A binder for this thioredoxin-like fold domain-containing protein faces a problem of mixed chemistry. The site centers on a helix where tryptophan, methionine and alanine lie among charged side chains, so a partner must cover nonpolar surface without stranding charges away from water.

Target sequence: MKFKVEERIIAPKEVIVGDPDAKVLIVEYGDYESSETAKTHDVVRQLLETYKGKIKYNFRHFPLTKIHQRSFKAAEAAIGAAQEGKFWEMHEILLQHQRTLGTISLKGYARDAGVNSKHFLDDLMNSKYGWYVREDQMEGADAGVTGPALFINGERFEGKPTLQNLSASITQALKSRKKVSQRA

Starting minibinder: ENDIEEYKNSRPYRRVRSAFEAAGDEEPAERFIRSVENVRSSEELRQVADEFFDLAFDLVESRR

Computed backbone of the complex, before any changes:
């Protein structure tokens, strides 16, 4: 008996929020237990609305595992939700509950995000997505990331990630380019 | 068994191996390969994979 193999793993770098044809790509490396990531999320949500049709956003996982116990599993849970097209919903819930990221809670959050897989908890316990988190960590480290960070069209964003500062950078990027040319 | 083969064909395995080889020291890469091949269970594979990832990640970070 041969199991039908329809499932492929959707890597974090493939998960685009916003307009996939947009000229400006924002890449964030983030950590579900870092308050900086939650604050940046509030700004990104506003940017996606303000620049609807003009920007796209990709979240990469950079859990600070030396100081945060639950961030790695939260990252895996977000990847699991992404397999069913529920990344953004799960991402929001995880950042709203940064102090309650135990594995049982993650199952509940996934259900609230609309994840239907009966194997969600087992996949977390078996670290099915763990290597994708580690790939993001390593790629971030290669790019000089040591904590939460933002890149706009491949250039590291410097300064405080406020709505004003990020809007200024996005506006400049829109003037300079027709298409995103960031390498994956 | 099957878990070992799957891991050895994965990007994380190749990335860890590449980090050690790029440092120009063959022994850590050889030790990693040997440790993966000698695991006796899926749990031991995860432990070995985590341990060597941490070493490779620290190596990459330290070059900055």
């Amino acid at each position: 008996m041969k199991f039908k193999v329809e499932e492929r793993i959707i890597a974090p770098k493939e998960v685009i929020v916003g307009d996939p044809d947009a000229k400006v790509l924002i890449v964030e490396y983030g950590d579900y237990e870092s308050s900086e990531t939650a604050k940046t999320h509030d700004v990104v949500r506003q940017l996606l609305e303000t620049y609807k049709g003009k920007i796209k956003y990709n979240f990469r996982h950079f859990p600070l595992t030396k100081i945060h116990q639950r961030s790695f599993k939260a990252a895996e849970a977000a990847i699991g939700a992404a397999q069913e097209g529920k990344f953004w919903e799960m991402h929001e819930i995880l950042l709203q509950h940064q102090r309650t990221l135990g594995t049982i809670s993650l199952k509940g959050y996934a259900r609230d995000a609309g994840v239907n897989s009966k194997h969600f908890l087992d996949d977390l316990m078996n670290s099915k997505y763990g290597w994708y988190v580690r790939e993001d960590q390593m790629e971030g480290a290669d790019a000089g990331v040591t904590g939460p960070a933002l890149f706009i069209n491949g250039e590291r964003f410097e300064g405080k990630p406020t709505l004003q500062n990020l809007s200024a950078s996005i506006t400049q990027a829109l003037k300079s380019r027709k298409k995103v040319s960031q390498r994956a | 068994e099957n878990d070992i083969e799957e891991y050895k064909n994965s990007r994380p395995y190749r990335r860890v191996r590449s980090a050690f080889e790029a440092a120009g020291d063959e022994e850590p890469a050889e030790r990693f390969i040997r440790s993966v091949e000698n695991v006796r269970s899926s749990e031991e594979l995860r432990q070995v994979a985590d341990e060597f990832f941490d070493l490779a990640f620290d190596l990459v970070e330290s070059r900055r």

The binder has 64 residues, so any higher number belongs to the target. Its first two helices meet the target around Trp131 and Glu135, while its fourth runs from Arg134 to Asp142. All structures and effects on binding described here are computed estimates, not measurements. Each variant is made from, and compared with, the working design, meaning the best so far.

## Variant 1: R15M+R64N

Binder Arg15, in helix 2, lies against Met138 and forms a salt bridge with Asp142, which the binder's terminal Arg64 only grazes. With R15M+R64N, the binder is predicted to hold the target more tightly, and this becomes the working design.

Met15 rests on Glu135 and Met138, while Asn64 hydrogen-bonds to the backbone of Ala141 and meets Gly144 and Thr146. Elsewhere, binder Glu6, Tyr7 and Arg11 gain contacts with target Lys4, Phe3 and Glu139, respectively. Nonpolar packing and the hydrogen bond could both help, but their contributions cannot be separated.

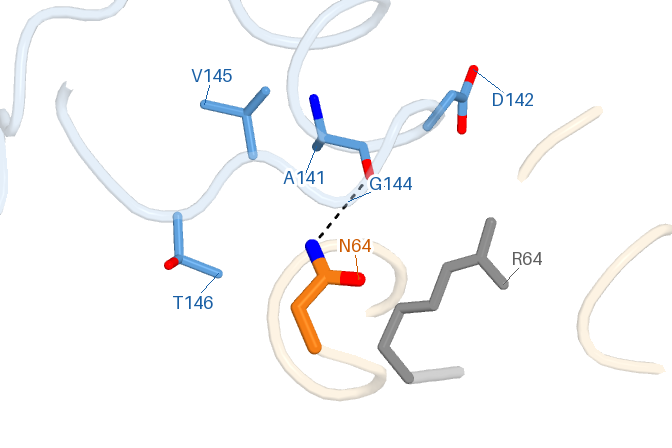
R64N, with the old side chain in gray, the new one in orange, and target Ala141, Asp142, Gly144, Val145 and Thr146 in blue. Each close-up shows one of several predicted models, with close polar atoms joined by dashes; the text follows the consensus of the predictions, so the two can differ.

## Variant 2: V60F

Binder Val60, in helix 4, sits against Met138, Ala141 and Asp142. In brief, the prediction for V60F is far worse, and valine stays.

The variant cannot be placed reliably on the target, so its contacts are unknown. A phenyl ring probably needs more room than these closely apposed helices allow.

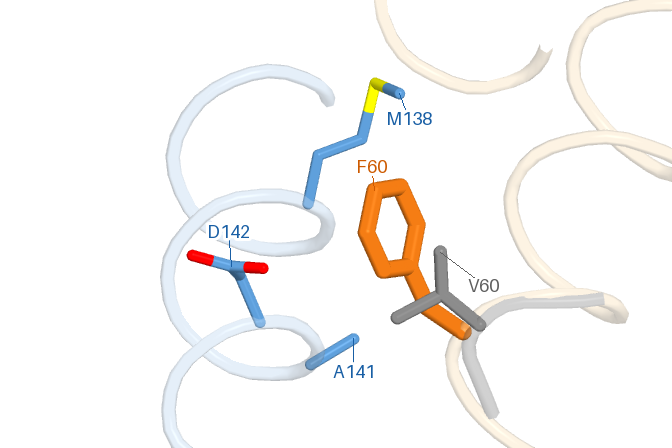
V60F beside target Met138, Ala141 and Asp142.

## Variant 3: F57I

Binder Phe57, in helix 4, spans target Phe62, Gln137, Met138 and Ala141. Following F57I, the target is expected to be bound less well, so phenylalanine is retained.

Ile57 keeps the helical contacts but no longer reaches target Phe62. Binder Glu61 also loses its salt bridge to Lys66, and binder Asn64 leaves Thr146. Being nonpolar appears insufficient here without the reach of the ring.

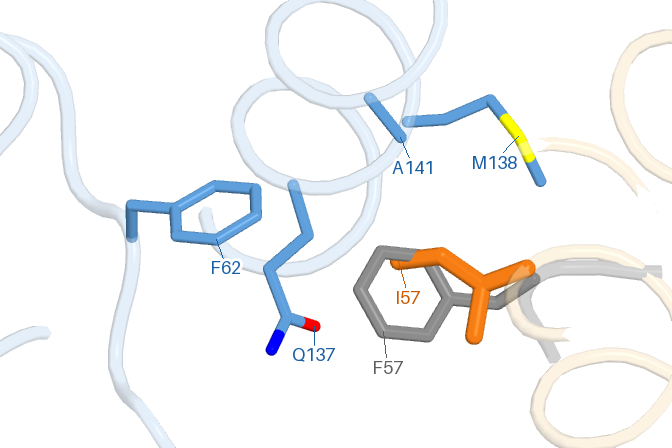
F57I among target Phe62, Gln137, Met138 and Ala141.

## Variant 4: R11W+N64Y

Binder Arg11, in helix 2, pairs with Glu135 and Glu139 despite the nearby positive charge of target Lys13. Binder Asn64 holds the backbone of Ala141. With R11W+N64Y, modelled binding is much looser, and neither change is kept.

No dependable arrangement of the complex emerges. Trading salt bridges and a short hydrogen-bonding group for bulky rings is plausibly costly, though either change could be responsible.

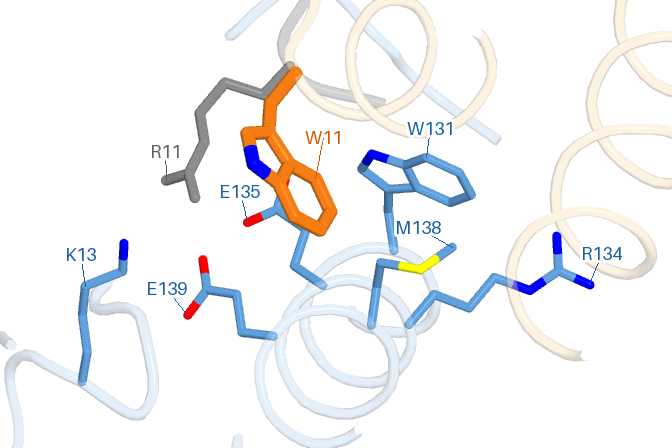
R11W laid onto the earlier design's pose, near target Lys13, Glu135 and Glu139.

## Variant 5: E6Q

Binder Glu6, in helix 1, forms a salt bridge with target Lys4. In a word, the predicted effect of E6Q is neutral, and the working design stands.

Gln6 has no lasting partner, and binder contacts with target Met1 and Phe3 also disappear. This peripheral patch seems to contribute little, perhaps because water competes well for exposed charges.

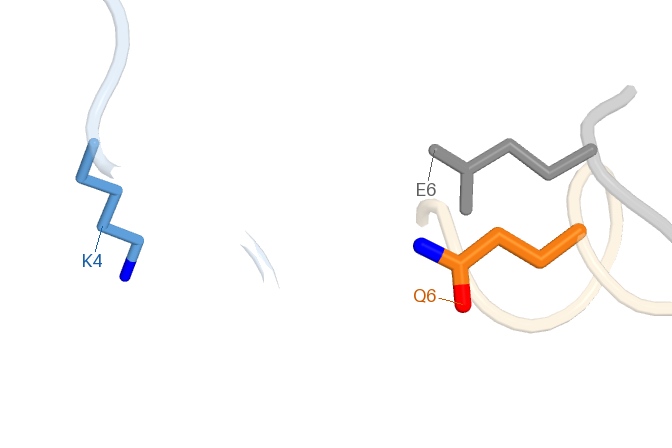
E6Q beside target Lys4.

## Variant 6: V48I+F53S+D54S

In binder helix 4, Phe53 covers Trp131, Arg134 and Met138, Asp54 pairs with Arg134, and Val48 makes no regular target contact. After V48I+F53S+D54S, the target is predicted to be bound far less well, and the variant is discarded.

Its placement is uncertain. Serine can replace neither a broad nonpolar face nor a negative charge, which suggests a cause without singling out one change.

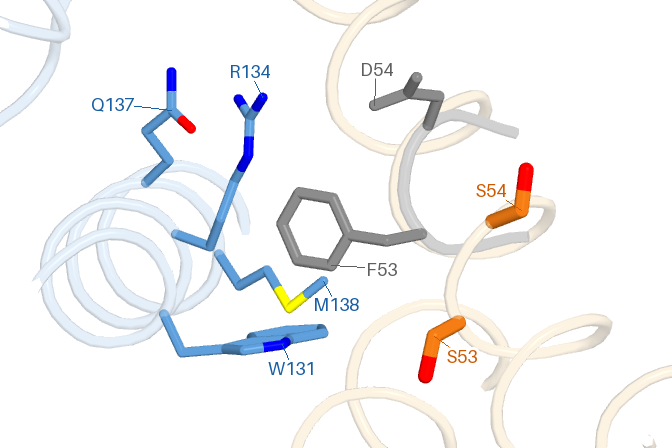
F53S+D54S with target Trp131, Arg134, Gln137 and Met138.

## Variant 7: V16I

Binder Val16, in helix 2, has no persistent contact with the target. V16I gives tighter computed binding and joins the working design.

Ile16 reaches Trp131, binder Met15 adds Trp131 and Arg134, and binder Ala19 meets Met138. The extra carbon seems to improve local packing enough to outweigh losses that include the salt bridge from binder Arg11 to Glu139.

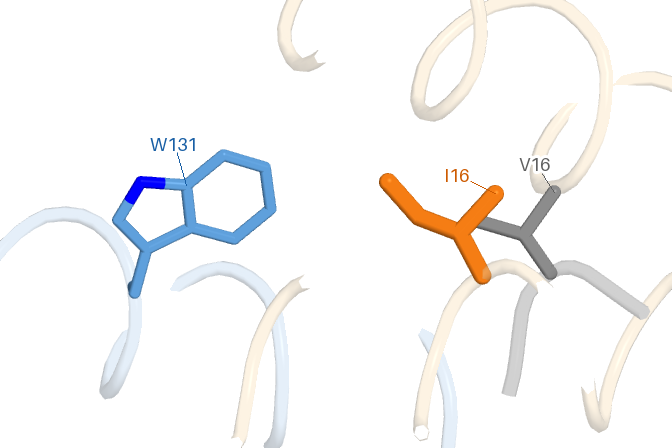
V16I beside target Trp131.

## Variant 8: P12Y+F53D

Binder Pro12, in helix 2, touches Trp131, while binder Phe53 lies across Trp131, Arg134 and Met138. The computed verdict on P12Y+F53D is much worse, and both changes are dropped.

There is no trustworthy bound structure to inspect. Aspartate might seem a partner for Arg134, but burying its charge beside Met138 is probably expensive. The tyrosine's own effect remains unknown.

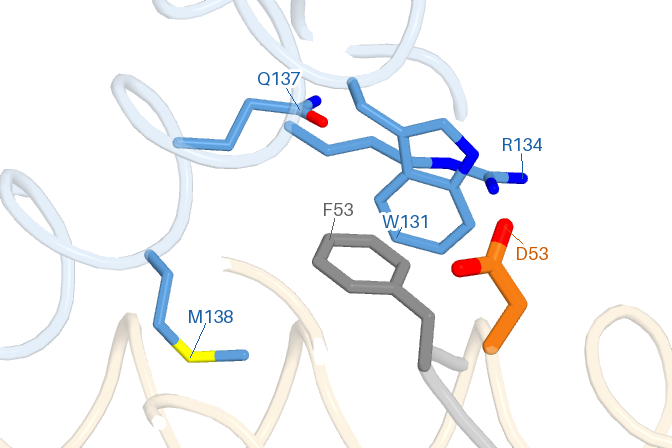
F53D laid onto the earlier design's pose, with target Trp131, Arg134, Gln137 and Met138.

## Variant 9: P12L

Here binder Pro12, resting on Trp131, changes alone. Following P12L, the target is expected to be bound better, and leucine is carried forward.

Leu12 contacts Trp131, Arg134 and Glu135, and the binder shifts. Its Tyr7 and Ser10 now meet Trp131, while its Met15 and Ile16 leave that ring. Leucine's broader coverage probably helps, although removing proline's backbone constraint may also matter.

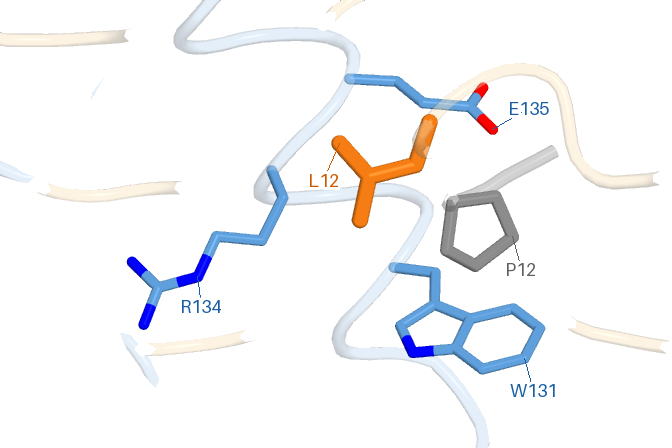
P12L with target Trp131, Arg134 and Glu135.

## Variant 10: D3L+S18R+E61Q

Binder Asp3 and Ser18, in helices 1 and 2, lack regular target partners, while Glu61 in helix 4 brushes target Phe62, Lys66 and Ala141. With D3L+S18R+E61Q, predicted binding is tighter, and all three enter the working design.

Leu3 grazes Trp131, Arg18 remains unengaged, and Gln61 skims target Phe62, Ala141, Val145 and Thr146. Such faint contacts do not explain the gain.

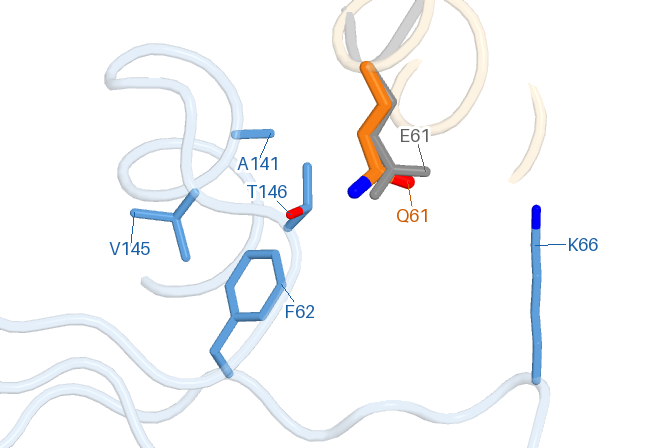
E61Q near target Phe62, Lys66, Ala141, Val145 and Thr146.

## Variant 11: A49G+L59A

Binder Ala49 and Leu59 belong to helix 4 but do not consistently touch the target. The prediction for A49G+L59A amounts to no difference, and the pair is not adopted.

The smaller residues also stay clear of the target, which may explain the tolerance despite glycine's tendency to weaken helices.

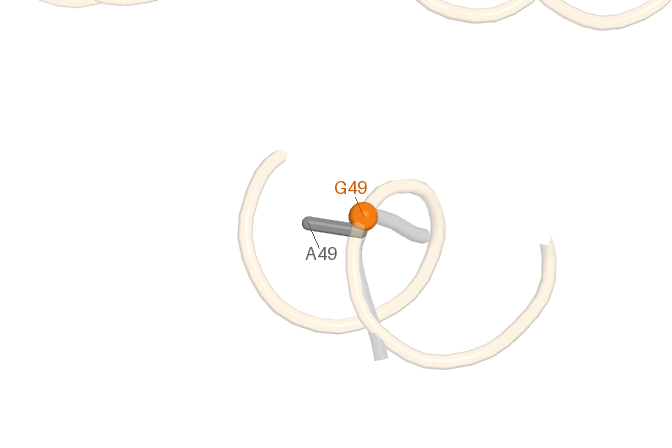
A49G, with no target residue close enough to draw.

## Variant 12: F53V

Binder Phe53 now lies against Arg134, Gln137 and Met138. After F53V, the target is predicted to be held far more weakly, so the ring stays.

Val53 retains Arg134 and Met138 but misses Gln137. Binder Val60 and Ser10 lose Met138 and Trp131, respectively, although binder Leu45 gains Trp131 and binder Asp54 regains its salt bridge to Arg134. This isolated change suggests that the large ring helps seat the whole interface.

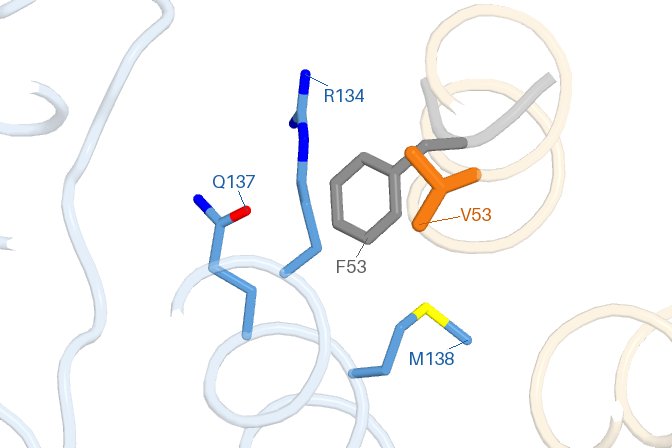
F53V with target Arg134, Gln137 and Met138.

## Variant 13: R31E

Binder Arg31 sits in helix 3, away from the interface. With R31E, the binder is expected to hold the target about as before, and arginine remains.

Glu31 likewise finds no target partner, so the reversed charge is probably too distant to matter.

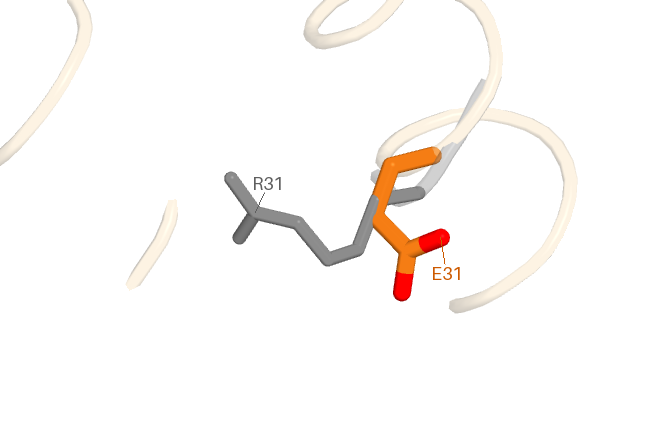
R31E, with no target residue within drawing range.

## Variant 14: A56K

Binder Ala56, in helix 4, makes only glancing contact with Met138. Put briefly, A56K is predicted to be far worse, and it is rejected.

The variant has no well-defined position on the target. Lysine's length, its charge or both may be hard to accommodate here.

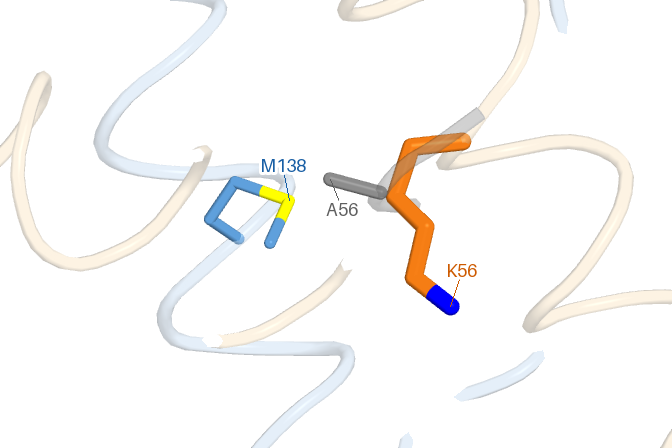
A56K beside target Met138.

## Variant 15: E1M+E26D+I33V

The binder's terminal Glu1 and its helix 3 residues Glu26 and Ile33 lie outside the interface. Following E1M+E26D+I33V, the target is expected to be bound about equally well, and the working design is unchanged.

None of the replacements engages the target, which probably accounts for the indifference.

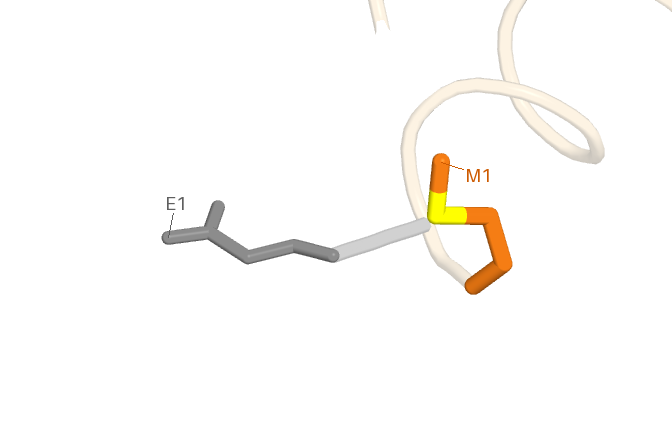
E1M, with the old binder laid onto the new pose and no target residue near enough to show.

## Variant 16: A56L

Binder Ala56, just touching Met138, now receives a larger but uncharged side chain. With A56L, computed binding is much looser, and alanine is kept.

Leu56 does settle against Met138, and binder Ala49 meets Trp131, but binder Ser10 loses Trp131 and binder Arg11 loses its bridge to Glu139. Since leucine and lysine both fare badly, bulk is the likely common cause: one closer contact can disturb the fit elsewhere.

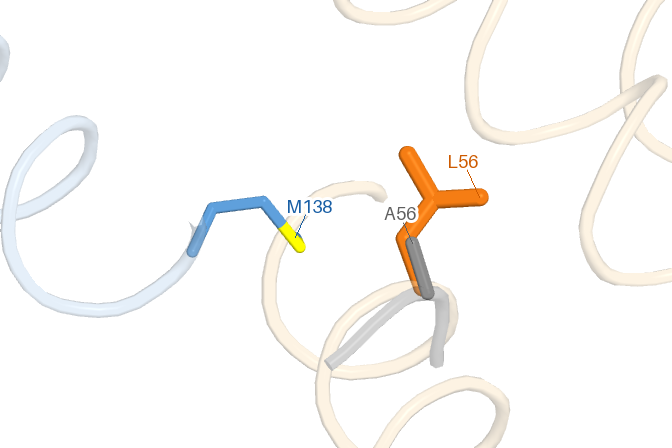
A56L beside target Met138.

## Variant 17: R31E+Q47R+E51R

Binder Arg31 in helix 3, and Gln47 and Glu51 in helix 4, make no sustained target contacts. The modelled effect of R31E+Q47R+E51R is essentially neutral, and the changes are left out.

The new side chains form no lasting pairs with the target, and presumably face water.

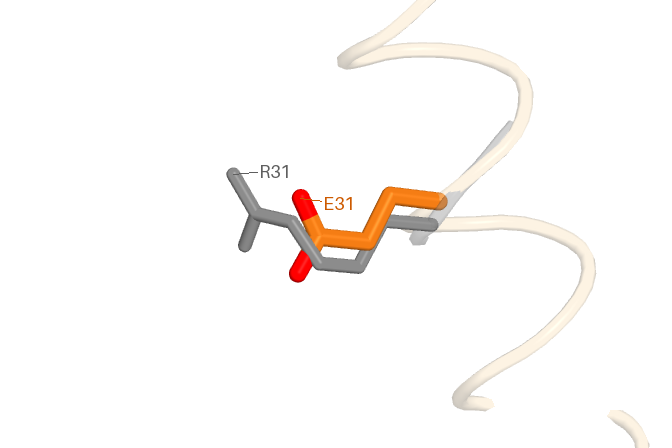
R31E, with no target residue close enough to appear.

## The resulting design

The best design is variant 10, which carries D3L+P12L+R15M+V16I+S18R+E61Q+R64N. It is predicted to bind far better than the starting design, and its interface is modelled with confidence.

Final sequence: ENLIEEYKNSRLYRMIRRAFEAAGDEEPAERFIRSVENVRSSEELRQVADEFFDLAFDLVQSRN

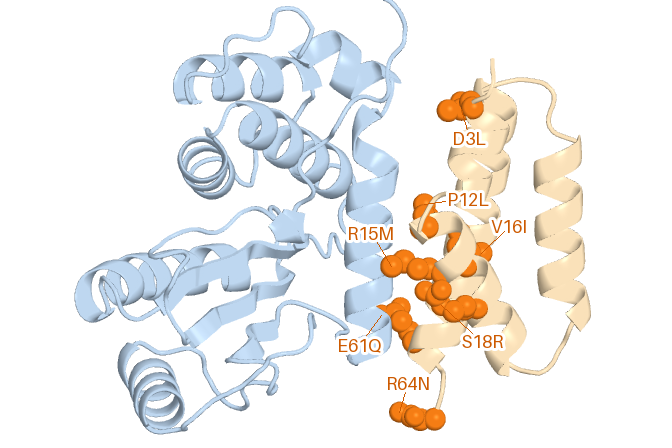
The whole final complex, with the target in pale blue, the binder in pale orange and side chains that differ from the start as orange spheres.

The predictions favor a closely fitted nonpolar face on binder helix 4. Its Phe53 covers target Arg134, Gln137 and Met138, and its Phe57 reaches target Phe62, Gln137 and Ala141. Beside these large rings, compact side chains are preferred, with binder Ala56 and Val60 lying next to Met138.

On binder helix 2, they favor leucine at 12, against Trp131, and isoleucine at 16, although the latter's direct contact does not persist. Binder Met15, which covers Glu135, Met138 and Glu139, is supported only jointly with Asn64. Around this core, binder Arg11 pairs with Glu135 and Glu139, binder Asp58 with Lys66, and binder Arg63 with Asp142, though no variant isolates their worth.

The predictions argue against shrinking either phenylalanine or adding bulk at binder positions 56 and 60, and they show little return from reversing charges away from the interface.